# A nanobody against a HAD hydrolase

A proline sits on a strand near the C-terminus of the target, a family IB HAD hydrolase from Pseudomonadota, with an aspartate and several tyrosines nearby. The starting nanobody gathered side chains from CDR1 and CDR3 around its ring.

Target sequence: MHADSTQPVLAVFDFDGTLTDRHTFWRYMRFIVGTRSFWLRIIPLLPKMLSVILGFTPLMQARLAFIACYLGGLSVEQEREHAKYFITEQLPLWLRPEALRRLKWHQSMGHRTALVSNSPENYLIPWGQAAGFDYVCGTRLATAKNRLTGAISGTNCVEREKVTRLKGCVGNLDDFYIYAYGDSSGDAALLDIADSPFYRNWY

Starting nanobody: QVQLVESGGGLVQSGDSLRLSCTASGRTDDLKPMGWYRQAPGKRRELVADISKRLRTPYADSVKGRFTISRDNTKDTVYLQMNSLKPEDTAVYYCNAFILSEKKAYWGKGTQVTVSS

Structure prediction before any mutation:
Amino acid sequence: MHADSTQPVLAVFDFDGTLTDRHTFWRYMRFIVGTRSFWLRIIPLLPKMLSVILGFTPLMQARLAFIACYLGGLSVEQEREHAKYFITEQLPLWLRPEALRRLKWHQSMGHRTALVSNSPENYLIPWGQAAGFDYVCGTRLATAKNRLTGAISGTNCVEREKVTRLKGCVGNLDDFYIYAYGDSSGDAALLDIADSPFYRNWY
Amino acid sequence: QVQLVESGGGLVQSGDSLRLSCTASGRTDDLKPMGWYRQAPGKRRELVADISKRLRTPYADSVKGRFTISRDNTKDTVYLQMNSLKPEDTAVYYCNAFILSEKKAYWGKGTQVTVSS
């Protein structure tokens, strides 16, 4: 028995909890509206949150309500400005040094790198490009007439959607040796497609 | 639980060859990559070679062309053929395997490879 081939390498990183030590999207929304406003705006959302907990409302419907509440109506230019400051002033505080070292190792080996997250591409893309990722795949926020509508553009995000987003960004995955890095059960689909999965481990 | 048992280490002279093997036993239902790492005295453990369940390998620059990794999925066994050994290859060689369902990596106890000049 012997190896059939050597092939190009793709290293795939989840963002929240993997490259960062915490969830970034609700912190982005808080950054945009300010801490006081963030908590005041959550009060009208509590009935919908309770409805989700009790099983009357799908979780995605609550997620969309949050996005509409905090981001709806924001101009594209205002949102871009917020993202610029978020990735320079807040996000670095939450990056895992060990994960960044592993990313740099892959880059030094000439491996292609992909960032996949449910977080908005609005801040994910500029950060990921600056970090040297070849592909950045995230949640796309819908716009109309130069304003965020508060909706998501594209399909609803489910557990397996991370793999779907990755395929959309990269194309055919079958020809790559795939490293995948994740930190939770939500990364199970990414780890499943990998040749070398890493769970909470950035050797 | 999974156990990894290495064999094939030893003392050889520069230019010689060795073949390491590592067998995974126990609950290996969802065994993904297997591979070899090495650690020389005073140095960090480094990847030597990996091989996936699909029998695919990433490149390993420092050993390219001298070492060949292979895998028998029916026996859950990985092999490392080491040719043209050099004194700098002296290290403890560790088998590594990842079980996806457990989200856990397993390590063998290691096998010493010593290459004299």

All structures and binding outcomes here were computed, not measured. Numbering runs sequentially along each chain, without an antibody scheme.

The proline, target P197, met binder K32, P33, F98 and L100, while CDR2 lay against target Y177, Y179, D195 and the N-terminal segment. Each variant was compared with its parent, the best design up to that point.

## The loops around target P197 and D195

For the K32R/S52R/K103D variant, the predicted strength of binding shrank sharply. In the parent, K32 hydrogen-bonded to the backbone of target D192 and A194, S52 to target D195, and K103 rested on target Y199. The variant could not be placed reliably. Arginine may have overfilled the serine's space, but no single substitution could be blamed.

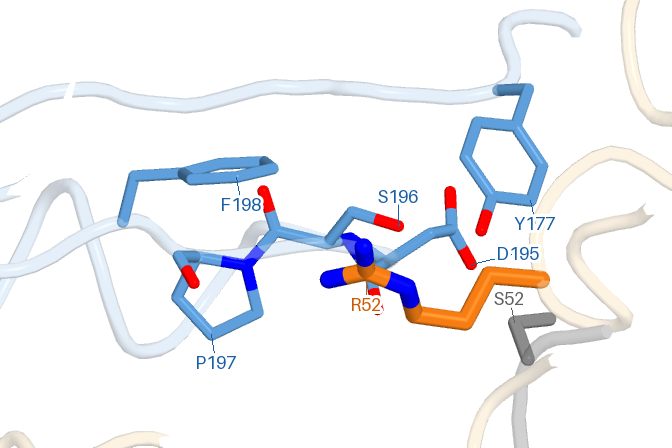
S52R overlaid on the parent's pose, with the old side chain gray, the new one orange and target residues, including Y177, D195 and P197, blue. Here and below, any dashes link polar atoms that lie close in one sampled model; the text goes by what most predictions agree on, which may be fewer bonds.

Mutant F98M showed greatly diminished target binding in the prediction. The CDR3 phenylalanine had lain against target P197, and methionine yielded no dependable complex. Aromatic faces stack well on proline rings, an interaction that a flexible chain probably could not reproduce.

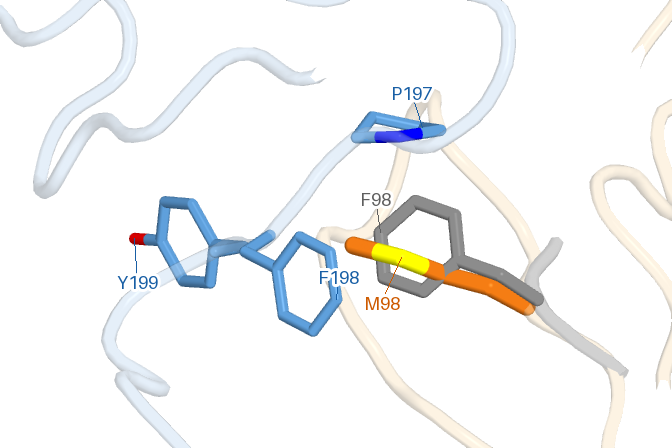
F98M overlaid on the parent's pose beside target P197, F198 and Y199.

Against the parent, the R54N/A105P variant was predicted to bind tighter, and it became the new parent. R54 had formed a salt bridge with target D195 and a hydrogen bond to the backbone of target F176. N54 made no stable contact, but binder R56 took over both roles, and binder D50 gained a hydrogen bond to target Y179. In CDR3, P105 only grazed target N201. The rearranged CDR2, a stiffer CDR3 or both may have helped.

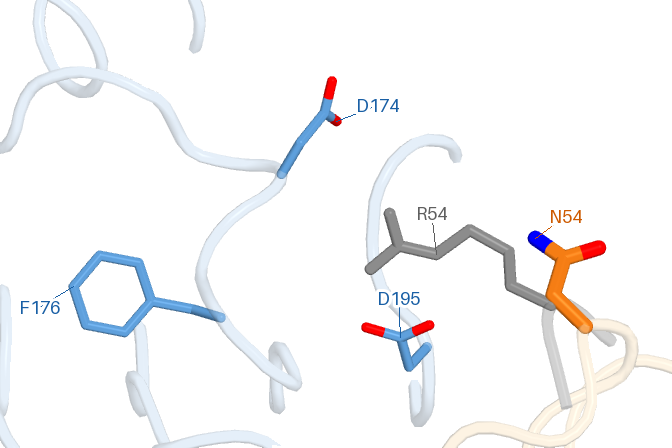
R54N beside target D174, F176 and D195.

For P33L/S52A/F98I, computed binding strength fell steeply. Binder P33 had contacted target S196 and P197, S52 had touched target D195, and F98 had covered target P197 and Y199. No reliable pose remained, perhaps because two rings fitted against the target proline were replaced at once.

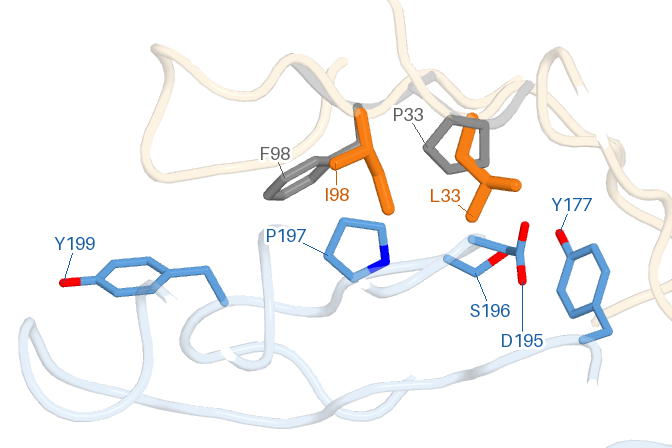
P33L and F98I overlaid on the parent's pose near target S196, P197 and Y199.

## CDR2 and the target's N-terminal segment

In mutant L55G, predicted binding was severely diminished. The leucine had only brushed target H2, so its contacts hardly explained why the variant found no clear placement. Glycine may have made CDR2 too flexible.

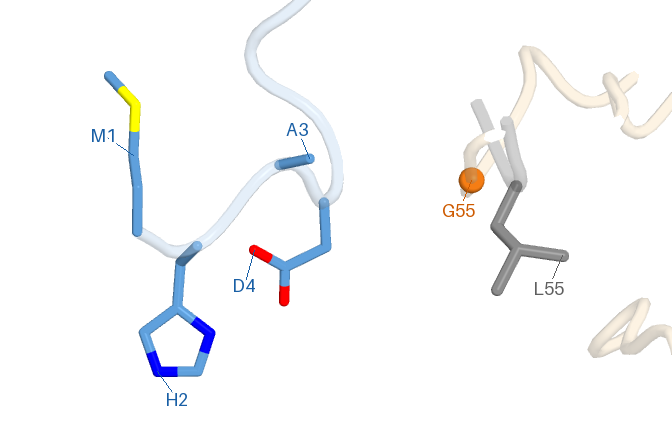
L55G beside target M1, H2, A3 and D4.

Compared with the parent, L31I/R56K/K103R was expected to bind tighter, and all three substitutions were carried forward. K56 kept the salt bridge to target D195 and the bond to the F176 backbone, while giving up target D174 and Y177. Binder D50 and S52 now met that tyrosine, and the backbone of binder R45 bonded to target Y203. Binder position 31 still had no steady contact, and R103 lay on target Y199 as lysine had. Lysine evidently sufficed at 56, though the source of the gain was not isolated.

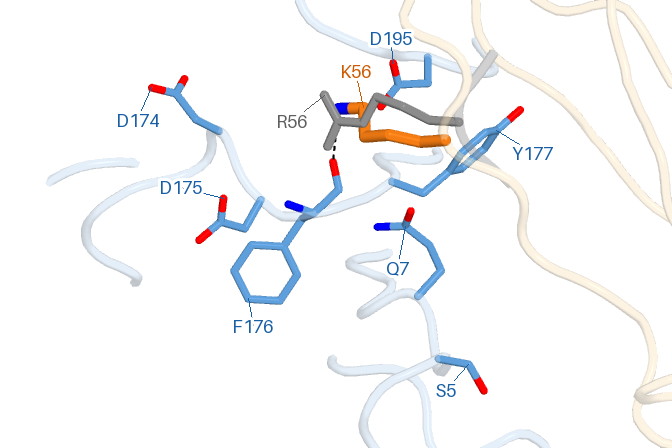
R56K among target Q7, D174, F176, Y177 and D195.

For the P58V variant, the modelled strength of binding grew greatly, making it the next parent. Proline had touched target Y177, whereas valine reached target V9 as well. Its branched, nonpolar side chain probably fitted better across these two strand residues. Binder T57 gained a backbone hydrogen bond to target Q7 and binder P105 settled on target Y203, while the recently acquired contacts of binder R45 and D50 lapsed.

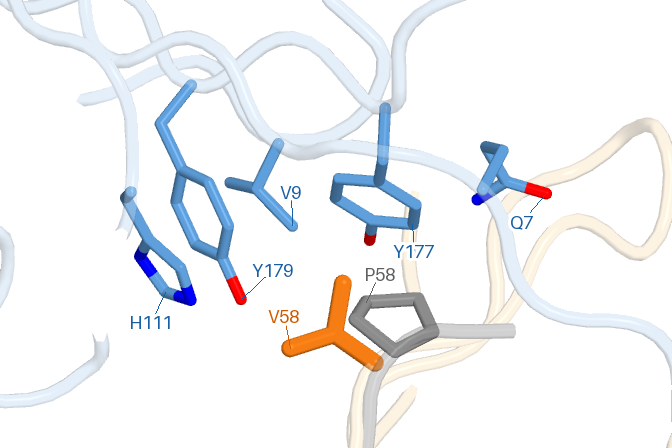
P58V beside target V9, H111, Y177 and Y179.

Mutant T57H/V58F/R103L had strongly diminished predicted binding. The parent's residues had engaged target Q7, the V9 and Y177 pair, and Y199, respectively, but the variant gave no trustworthy pose. Phenylalanine may have been too large for the valine's site, although either accompanying substitution could have contributed.

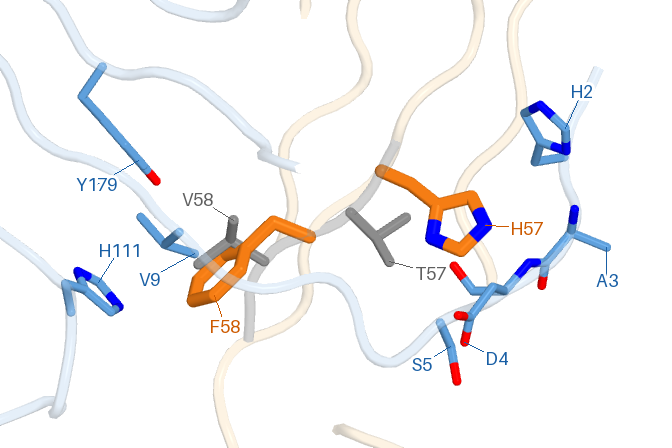
T57H and V58F near target H2 to S5, V9, H111 and Y179.

Relative to the parent, V58I/Y59H was computed to bind far more weakly. I58 retained target Y177 but lost V9, and H59 lost the tyrosine's contact with target T6. The bond from binder D50 to target Y179 also disappeared, as did the packing of binder L47 on target W105. This stretch appeared sensitive to modest changes of shape, at one position or both.

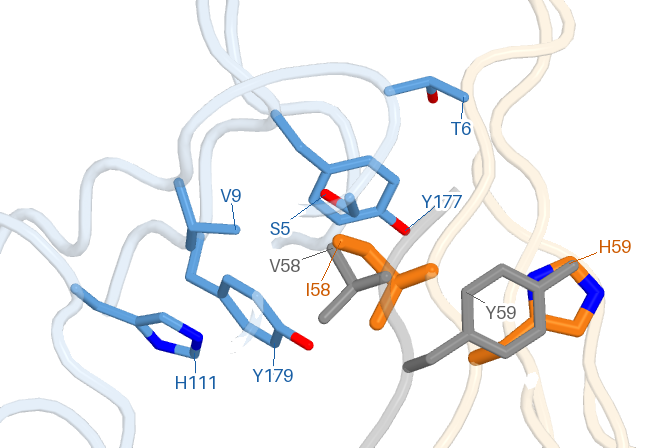
V58I and Y59H beside target T6, V9, Y177 and Y179.

## The center and rim of the interface

For P33F, predicted binding strength dropped sharply. The compact CDR1 proline had sat against target S196 and P197, and phenylalanine left no credible complex. The larger ring probably crowded the strand, and the loop may also have missed proline's rigidity.

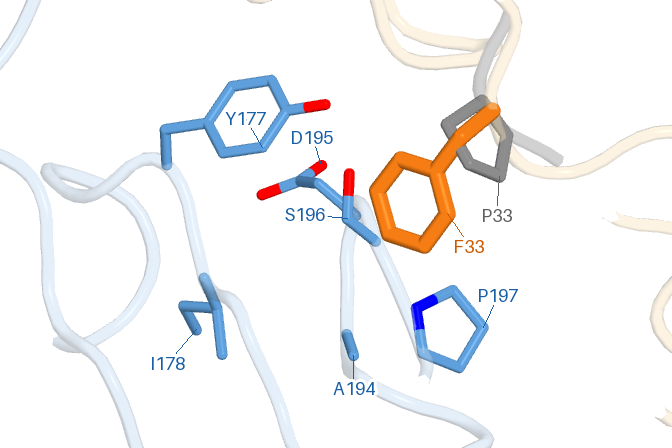
P33F overlaid on the parent's pose near target D195, S196 and P197.

In mutant L55I, predicted binding was roughly preserved, and the parent was retained. Leucine had touched target M1, while isoleucine had no lasting partner. Elsewhere, binder L100 gained packing on target L191, and binder T57 lost its bond to target Q7. Together with L55G, this suggested that a substantial side chain at 55 mattered more than its particular contact.

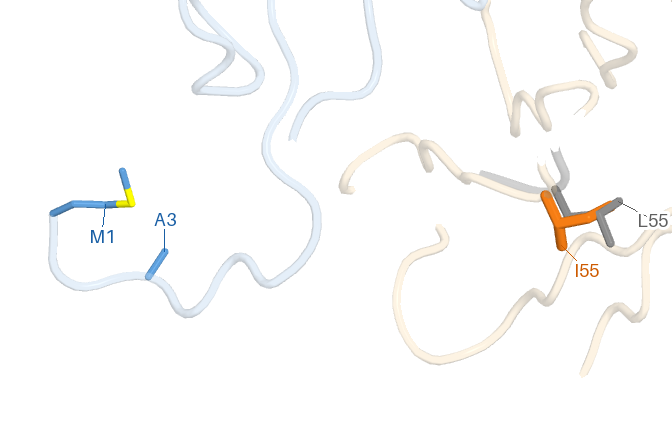
L55I beside target M1 and A3.

Set against the parent, S52Q/L100N was predicted to bind much more weakly. S52 had nestled against target Y177 and D195, and L100 had lightly touched target L191, D192 and P197. The variant's placement was uncertain. Glutamine may have been too long, or asparagine too polar for the leucine's surroundings.

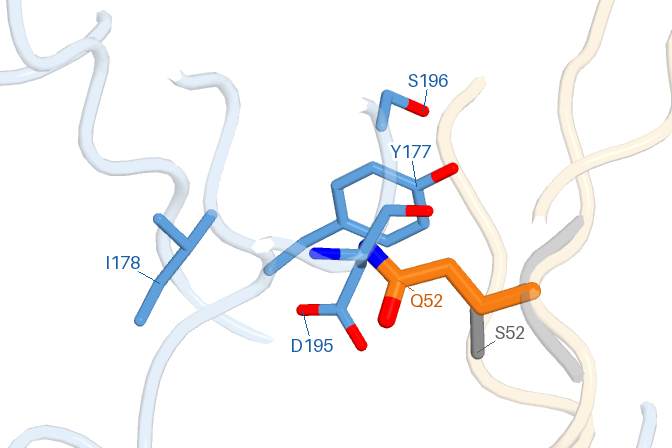
S52Q overlaid on the parent's pose near target Y177, D195 and S196.

For K32N/N54R/L100A, the computed strength of binding shrank greatly. N32 bonded to the backbone of target A194 and D195, losing lysine's contacts with target D192 and P197, and A100 made no steady contact. R54 recovered its salt bridge to target D195, but the pose shifted, separating binder P33 from target P197 and binder L47 from target W105. Added polar contacts apparently did not repay the lost packing.

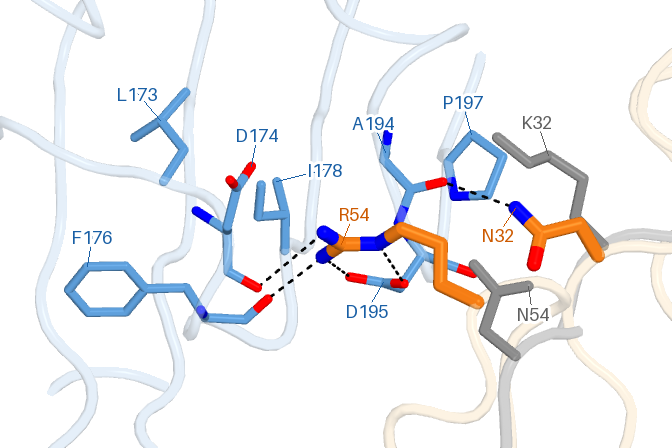
K32N and N54R among target D174, F176, A194, D195 and P197.

## The target's tyrosines and the neighboring strand

Mutant D50L showed much diminished binding in the model. Leucine lay against target Y177 but could not replace the aspartate's hydrogen bond to target Y179. Binder P33 and L47 again lost their contacts with target P197 and W105. The carboxylate's bond to the tyrosine probably helped to orient the whole nanobody.

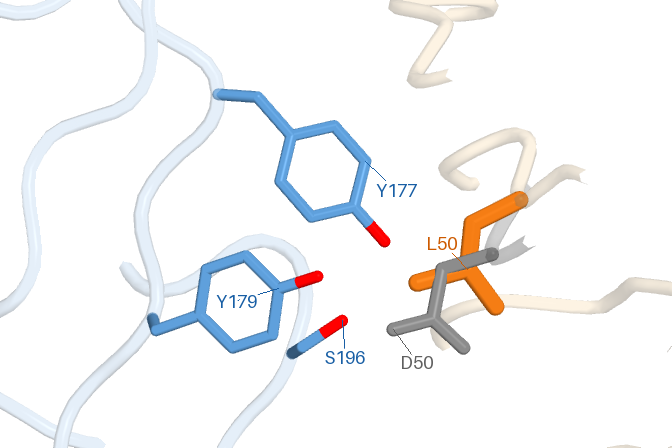
D50L beside target Y177, Y179 and S196.

Next to the parent, I51E/N96E was expected to bind far more weakly. I51 had only skimmed target Y177, while N96 had hydrogen-bonded to target Y203. No reliable complex emerged. Two new carboxylates may have been costly to shield from water, and the one at 51 may have disturbed the nanobody's own packing.

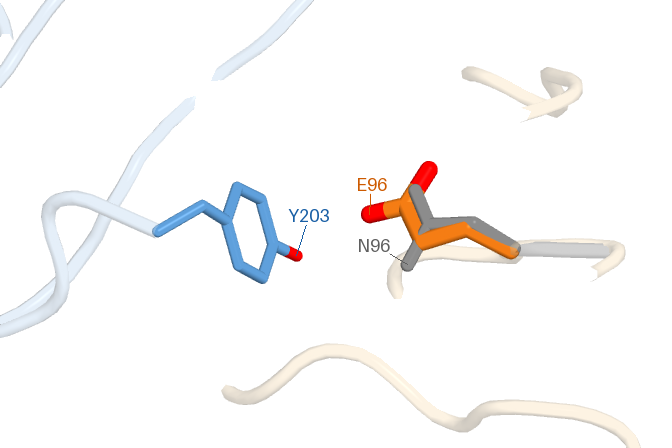
N96E overlaid on the parent's pose beside target Y203.

For S52W/L55A, predicted binding strength declined steeply. S52 had met target Y177 and D195, and L55 target M1, but the variant had no well-defined pose. Crowding at 52 and a shortened side chain at 55 were both plausible causes, given the earlier variants.

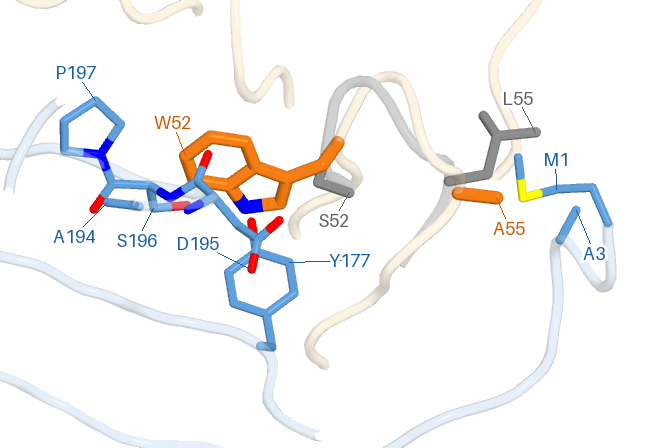
S52W and L55A overlaid on the parent's pose near target M1, Y177 and D195.

Compared with the parent, P33W was modelled as a far weaker binder. Proline had fitted against target S196 and P197, whereas the tryptophan variant could not be positioned with confidence. As with phenylalanine, the site seemed to lack room for an aromatic ring.

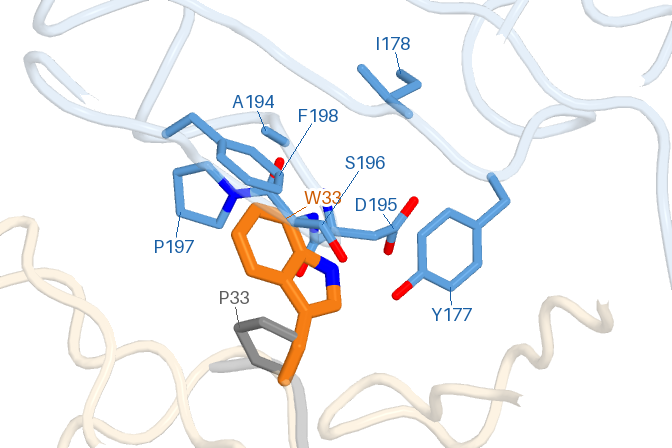
P33W overlaid on the parent's pose near target S196, P197 and F198.

## The whole interface

The best design was the L31I/R54N/R56K/P58V/K103R/A105P nanobody, predicted to bind far better than the starting one, with a confidently modelled interface.

Final sequence: QVQLVESGGGLVQSGDSLRLSCTASGRTDDIKPMGWYRQAPGKRRELVADISKNLKTVYADSVKGRFTISRDNTKDTVYLQMNSLKPEDTAVYYCNAFILSERKPYWGKGTQVTVSS

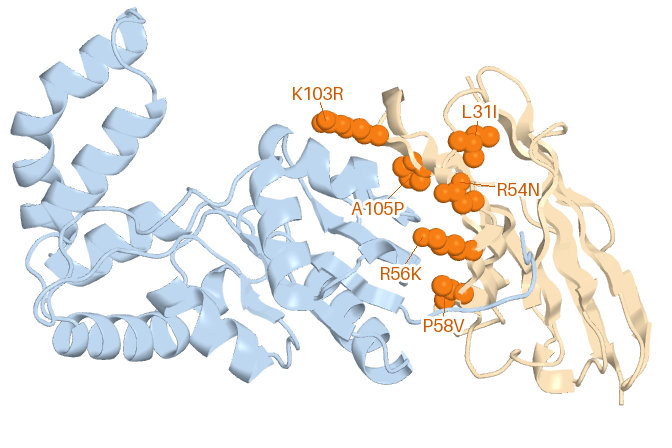
The final complex, with the target pale blue, the binder pale orange and the side chains that differ from the start as orange spheres.

Around target P197, the predictions favored a binder with a compact proline at 33 and an aromatic ring at 98, alongside a lysine at 32 that reached the target backbone. In CDR2 they favored an aspartate at 50 to bond with target Y179, a positive side chain at 56 for target D195, and valine at 58 against target V9 and Y177, the only gain traced to a single substitution. A small serine at 52 also seemed preferred, though it was never changed alone. Binder N96, R103, P105 and W107 completed the interface at target Y199 and Y203.

The predictions disfavored aromatic bulk at binder position 33, methionine at 98, leucine at 50 and glycine at 55. Less certainly, because the substitutions came in groups, they also disfavored larger side chains at 52 and 58 and new negative charges at 51, 96 and 103.